Target: Phage tail assembly protein from Pseudomonadota (possibly a single domain of it).

Target sequence: MFKVVAVPKFTRPVQVLVPTDGGHIEQSFKATFIVEDVEKLSEIQDEGGQKAVLQRVVCHMDDLVGDDDQALPYSDTLRDQLIGIPYVRIALFQTYLTAVTKAKTGN

Starting binder sequence: SEDEKRVKALYNELVEKFLDAKNYEQAKRIFEEAEKVPVTDETKKYKILARLLFFGHLQKVALYN

This is the structural model for those sequences.
């Protein structure tokens, strides 16, 4: 008998500092990430950069709204559009890496 | 091991500096220290993670300059 283990996933809030005319505002959404082997992630980044890594590991996003404050349903197309926004991409990448290491600063 | 503890500490410090572009020289020094830690089964993961984070910082600097 061979035991099949489901792909590990986790959900985290993602904090984004969004530029505005008067400075920045903090916004947040939730992203669901797949746990992936770090050596595999290194190979993916070498070939396609941070965008390729996030396309590999981001499988869902929640708490997204449009300009009219109406909820936007998740799609892979929407994810890829958001990953194209530099400050969103950086926030997603940092959130993922700190979560998969379970790093605590101690303070 | 002590090498594992050191590379984990360096990675955690790099995480702390990642979003501040004016800390590029400090982030570079932290990454260089992490690269000096010998590669072992215990250190390899955090050395890779430090590399992933540092190259993400380079992209942030390029985008905001």
């Amino acid at each position: 008998m061979f035991k099949v283990v489901a792909v590990p996933k986790f959900t985290r809030p993602v904090q984004v500092l969004v530029p505005t005319d008067g400075g920045h505002i903090e916004q947040s959404f939730k992203a669901t990430f797949i746990v992936e082997d770090v050596e595999k992630l290194s190979e993916i980044q070498d070939e396609g950069g941070q965008k390729a890594v996030l396309q590999r590991v981001v499988c869902h996003m929640d708490d997204l709204v449009g300009d009219d404050d109406q909820a936007l349903p998740y799609s892979d197309t929407l994810r890829d559009q958001l990953i194209g926004i530099p400050y969103v991409r950086i926030a997603l990448f940092q959130t993922y890496l700190t979560a998969v290491t379970k790093a605590k600063t101690g303070n | 091991s002590e090498d594992e503890k050191r590379v984990k500490a360096l990675y955690n410090e790099l995480v702390e500096k990642f979003l501040d572009a004016k800390n590029y020289e400090q982030a570079k020094r932290i990454f260089e220290e992490a690269e000096k830690v010998p590669v072992t089964d215990e250190t390899k993961k955090y050395k890779i993670l430090a590399r992933l984070l540092f190259f993400g910082h380079l992209q942030k600097v390029a985008l905001y300059n």

All structures and changes in binding described here are computed predictions, not measurements.

## Q59T

Q: What happens when Q59T puts a shorter, branched polar side chain in the binder's third helix?

A: The variant ranks about level with the starting design, which remains the parent sequence. Neither can be placed reliably on the target, so there are no contacts to explain the result.

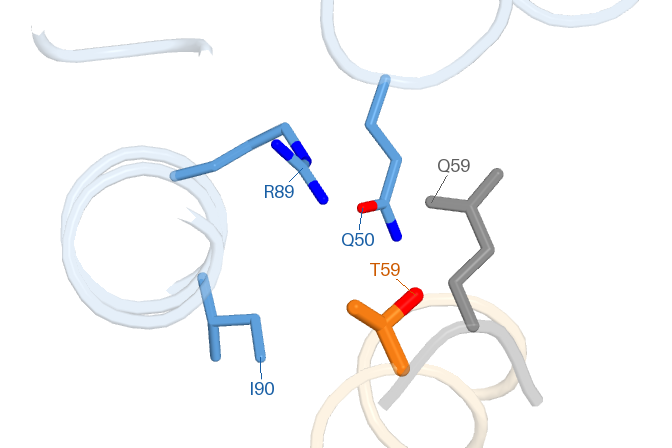
The binder's Q59T swap, with the old side chain in gray, the new one in orange, and target residues Q50, R89 and I90 in blue. The close-ups each come from a single predicted structure, whose polar contacts are dashed; the discussion ignores those that don't recur across predictions.

## R51K

Q: Does R51K, which trades one positive side chain for another in helix 3, make a difference?

A: The ranking hardly moves, and R51 stays. The swap preserves the charge, and with either residue it is uncertain how the binder sits on the target.

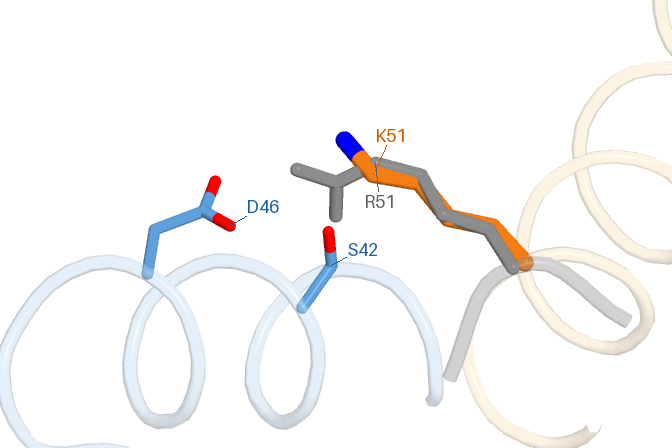
R51K on the binder, shown with target residues S42 and D46.

## K45D

Q: How does the binder fare when K45D reverses a charge early in helix 3?

A: It ranks far higher, and this variant becomes the parent sequence. There is now a credible model of the complex, in which D45 rests against the target's V38. The short acidic side chain may fit here better than a long lysine, but it also lies near the target's E39, where like charges should repel. With no reliable view of K45 for comparison, the contacts do not explain so large a gain.

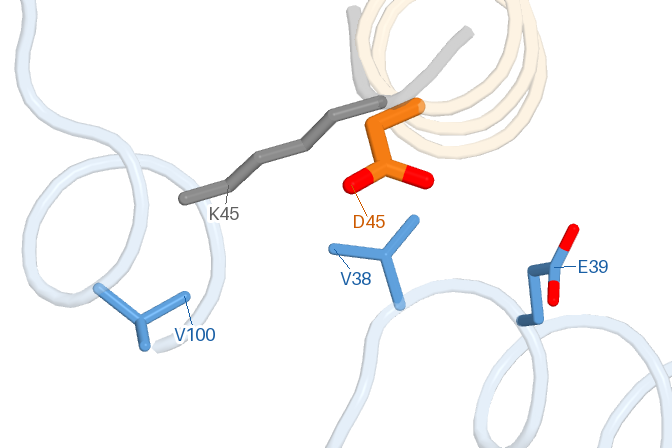
The K45D swap alongside the target's V38, E39 and V100.

## V15M

Q: What comes of V15M, which places a longer, more flexible hydrophobic residue in helix 1?

A: This variant ranks lower, so V15 is kept. Valine lies against the target's T98, whereas methionine reaches L97. Elsewhere, binder D45 gains contact with target K104, but binder L49 loses target T101, and the binder's Q59 and Y64 lose their hydrogen bonds to the target's Q50 and L17 backbone. Such scattered changes suggest that the longer side chain shifts the whole binder.

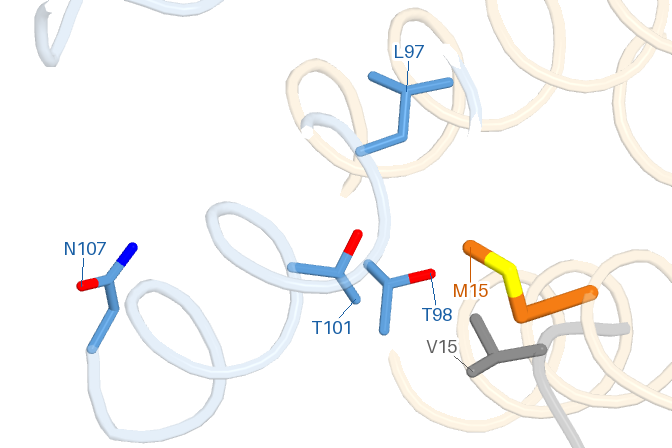
Binder swap V15M, with L97, T98, T101 and N107 of the target.

## G56N

Q: G56N adds a side chain midway along helix 3. Where does that leave the design?

A: Far higher in the ranking, and N56 joins D45 in the parent sequence. Glycine only grazes the target's Q50 and F93. Asparagine hydrogen-bonds to Q50 and to the backbone of the target's I90, while fitting against I90 and F93. It probably fills an empty space and supplies partners for the polar groups that line it.

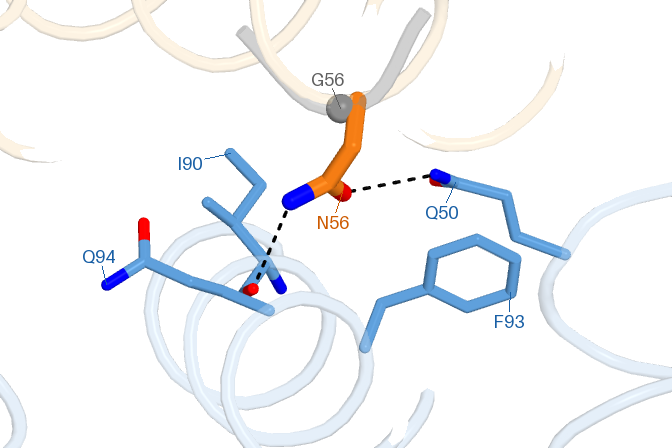
G56N in the binder, drawn with target residues Q50, I90, F93 and Q94.

## Y64I

Q: Near the end of helix 3, what is the effect of Y64I, from an aromatic to a branched aliphatic side chain?

A: The swap lowers the ranking and is not carried forward. Y64 lies against the target's L17 and H24 and hydrogen-bonds to the backbone of L17, a strand residue. Isoleucine makes no lasting contact with the target. It seems too short to reach, and its side chain cannot form a hydrogen bond.

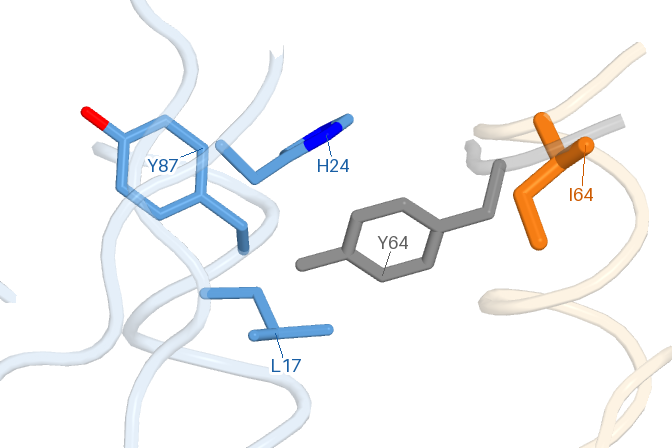
The binder's Y64I swap and the target's L17, H24 and Y87.

## Y64M

Q: How does a flexible, unbranched side chain do at the same position, in Y64M?

A: It ranks lower than the parent sequence, which keeps Y64. Methionine finds no stable hold on the target, giving up both the packing with L17 and H24 and the backbone hydrogen bond. Hydrophobic character alone appears to be insufficient here.

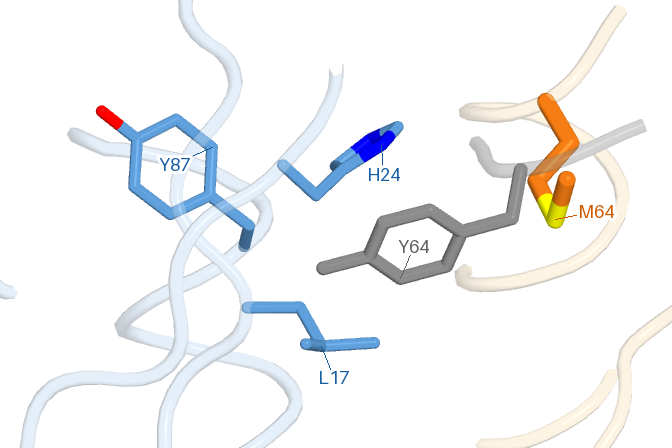
Y64M, shown with target residues L17, H24 and Y87.

## K60Q

Q: What follows when K60Q replaces a charged residue in helix 3 with a neutral polar one?

A: The design ranks lower, and K60 remains. Lysine both leans on the target's I90 and hydrogen-bonds to its Q94. Glutamine keeps only the I90 contact. Although an amide can form hydrogen bonds, this shorter side chain may not reach Q94 at a suitable angle.

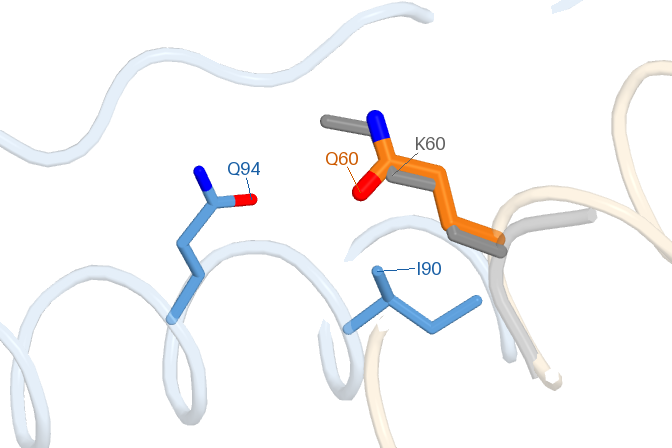
The K60Q swap with I90 and Q94 of the target.

## Y64W

Q: Where does Y64W, with its larger aromatic ring system, place the binder?

A: Lower than the parent sequence, so tyrosine stays. Tryptophan retains the contacts with the target's L17 and H24 and adds P19 and Y87, but the hydrogen bond to the L17 backbone disappears. Isoleucine, methionine and tryptophan all lack that bond and all rank lower, which suggests that it matters more than covering extra surface.

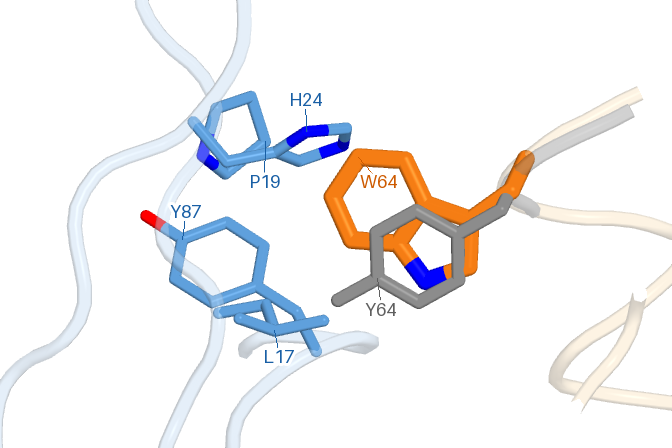
Binder swap Y64W, with target residues L17, P19, H24 and Y87.

## Q59W

Q: How does the design respond to Q59W, a change from amide to aromatic in helix 3?

A: It drops in the ranking, and Q59 is retained. Both glutamine and tryptophan sit against the target's I90, so the contacts offer no clear reason. The large ring finds no additional partner, and it may be awkward to accommodate near the target's polar Q50 and R89.

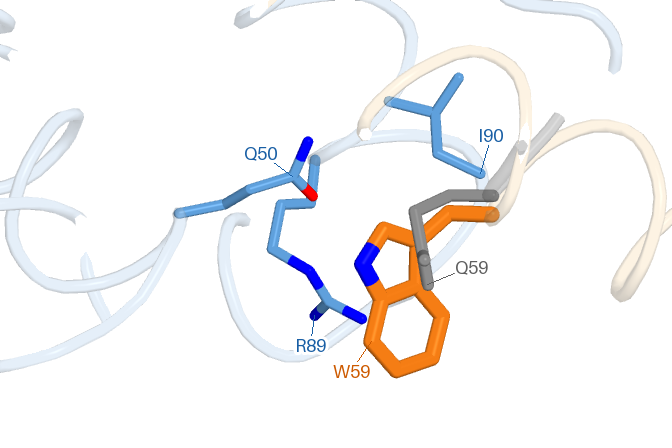
Q59W on the binder, alongside the target's Q50, R89 and I90.

## L19F+I48A

Q: What is the result of L19F+I48A, which enlarges a side chain in helix 1 and trims one in helix 3?

A: The pair ranks lower, and neither swap is kept. F19 meets the target's Q94 just as leucine does. I48 nestles against the target's V38, E39 and S42, whereas alanine only brushes V38. Binder L52 also picks up a contact with target F93. The lost isoleucine packing is a plausible cause, but the effects of the two swaps cannot be separated.

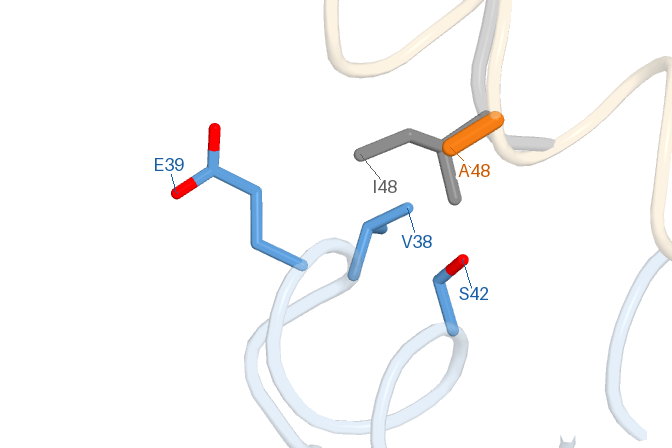
The I48A swap, drawn with target residues V38, E39 and S42.

## K60V

Q: How does K60V, with a small hydrophobic side chain in helix 3, compare with the parent sequence?

A: It ranks lower, leaving K60 in place. Valine still touches the target's I90 but cannot hydrogen-bond to Q94, and a new contact between binder D45 and target K104 does not rescue the variant. Glutamine and valine lose the same bond, so lysine's value probably lies in reaching both target residues.

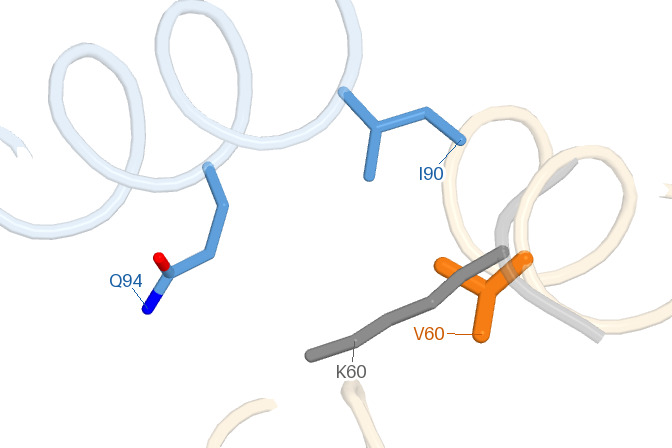
K60V in the binder, with the target's I90 and Q94.

## F18T

Q: What does F18T do by exchanging an aromatic ring in helix 1 for a small polar side chain?

A: It lifts the design higher in the ranking, and T18 enters the parent sequence. Phenylalanine simply rests on the target's Q94, while threonine forms a hydrogen bond with it. A hydroxyl is likely a better partner for that amide than a nonpolar ring. Binder D45 also gains contact with target K104, though this occurs in the lower-ranking V15M and K60V variants too.

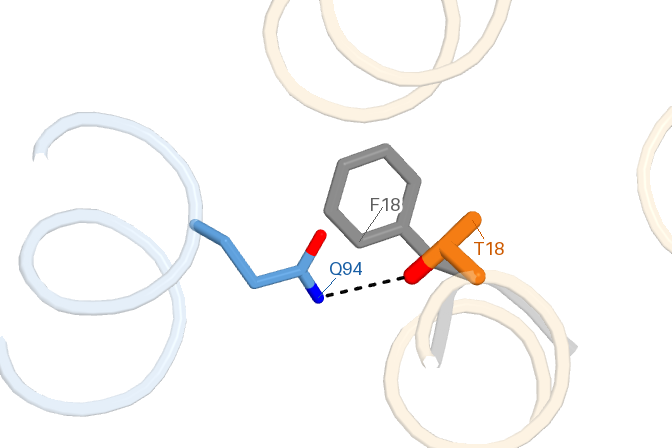
The binder's F18T swap and target residue Q94.

## F55E

Q: F55E turns an aromatic residue of helix 3 into an acidic one. How does it rank?

A: About the same, so the parent sequence keeps F55. The ring's contact with the target's Q50 gives way to a hydrogen bond from glutamate to the target's Q45. Binder Q59 gains hydrogen bonds to target Q50 and R89, while binder L63 loses target P86 and I90, and binder D45 loses target K104. The added polar contacts may roughly offset the lost packing.

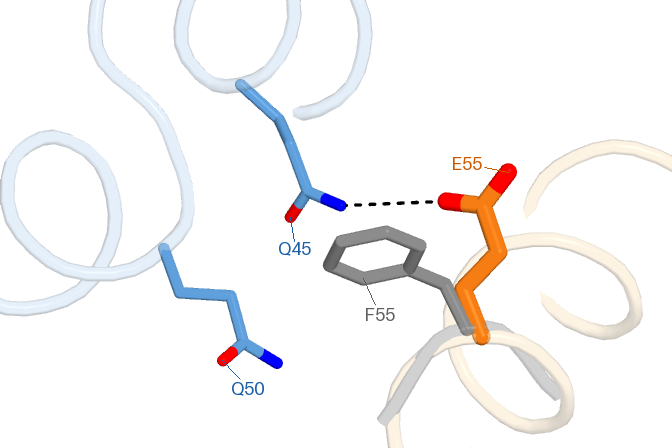
F55E, shown with Q45 and Q50 of the target.

## Y11L+L19Q

Q: What happens with Y11L+L19Q, two swaps made together in helix 1?

A: The variant ranks higher, and both swaps are carried forward. L11 keeps tyrosine's contact with the target's T101 but gives up its hydrogen bond to the L97 backbone. Where L19 only skims the target's Q94, Q19 settles against it and hydrogen-bonds to T98. The binder's K8 and N12 now meet the target's T105, N12 with a hydrogen bond, while binder Y46 loses target T101 and binder Y64 loses target H24. Helix 1 may sit better along the polar face of the target helix, but neither swap can take the credit alone.

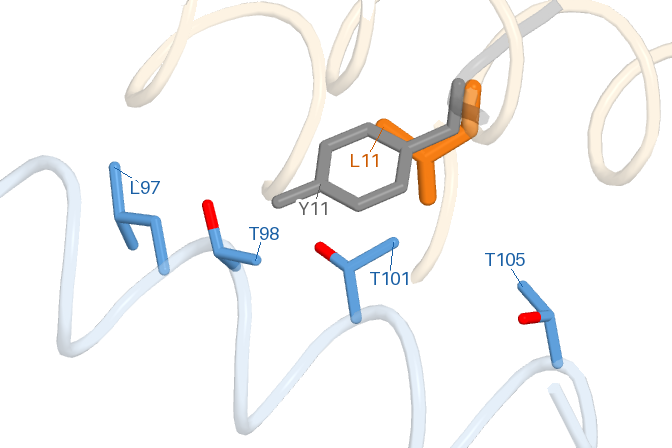
The Y11L swap with target residues L97, T98, T101 and T105.

## Q19K

Q: Does introducing a positive charge in helix 1 with Q19K change the ranking?

A: The variant roughly ties with the parent sequence, and Q19 stays. Lysine loses the hydrogen bond to the target's T98 and makes only glancing contact with Q94. Those losses do not explain a tie, but they suggest that glutamine's contacts here are not essential.

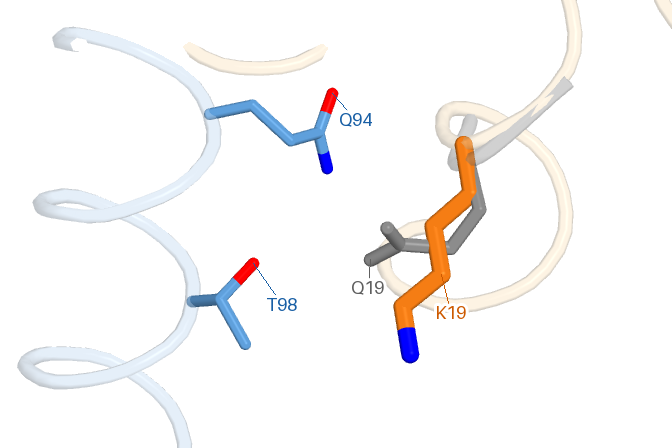
Binder swap Q19K, alongside the target's Q94 and T98.

## The resulting design

The best design overall carries Y11L+F18T+L19Q+K45D+G56N. It ranks far higher than the starting design, and its interface is predicted with confidence.

Final binder sequence: SEDEKRVKALLNELVEKTQDAKNYEQAKRIFEEAEKVPVTDETKDYKILARLLFFNHLQKVALYN

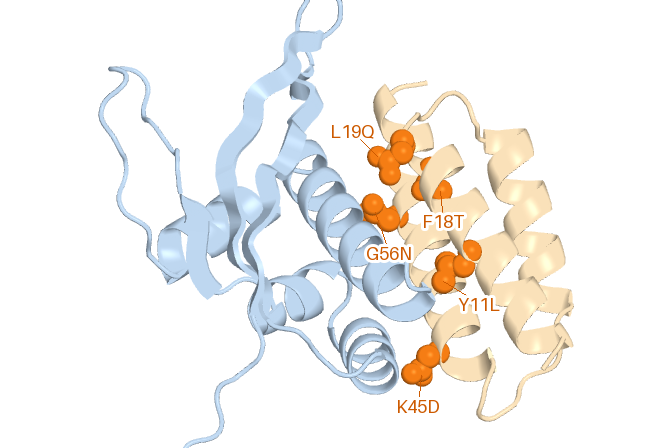
The whole final complex, with the target in pale blue, the binder in pale orange, and side chains that differ from the start as orange spheres.

## What this target wants from a binder

The predictions favor a binder whose helix 3 carries most of the interface. The largest gains come from D45 and N56. In the final model, D45 touches the target's V38 and forms a salt bridge with K104, despite the target's acidic D37 and E39 nearby. N56 offers a compact amide that bonds to the target's Q50 and I90 backbone. The binder's I48, L49, L52, L53 and L63 provide hydrophobic packing. Position 60 favors a long lysine that reaches the target's Q94, and position 64 a tyrosine that bonds to its L17 backbone.

Helix 1 follows the target's largely polar row of Q94, T98, T101 and T105. Here the predictions favor a compact V15, a hydrogen-bonding T18, and L11 together with Q19, although lysine does about as well at 19. Binder position 55 is also tolerant, accepting phenylalanine or glutamate.

For predicted binding, the changes to avoid are the bulkier V15M and Q59W, the L19F+I48A pair, and swaps that give up the hydrogen bonds of K60 or Y64, even when the replacement touches more of the target.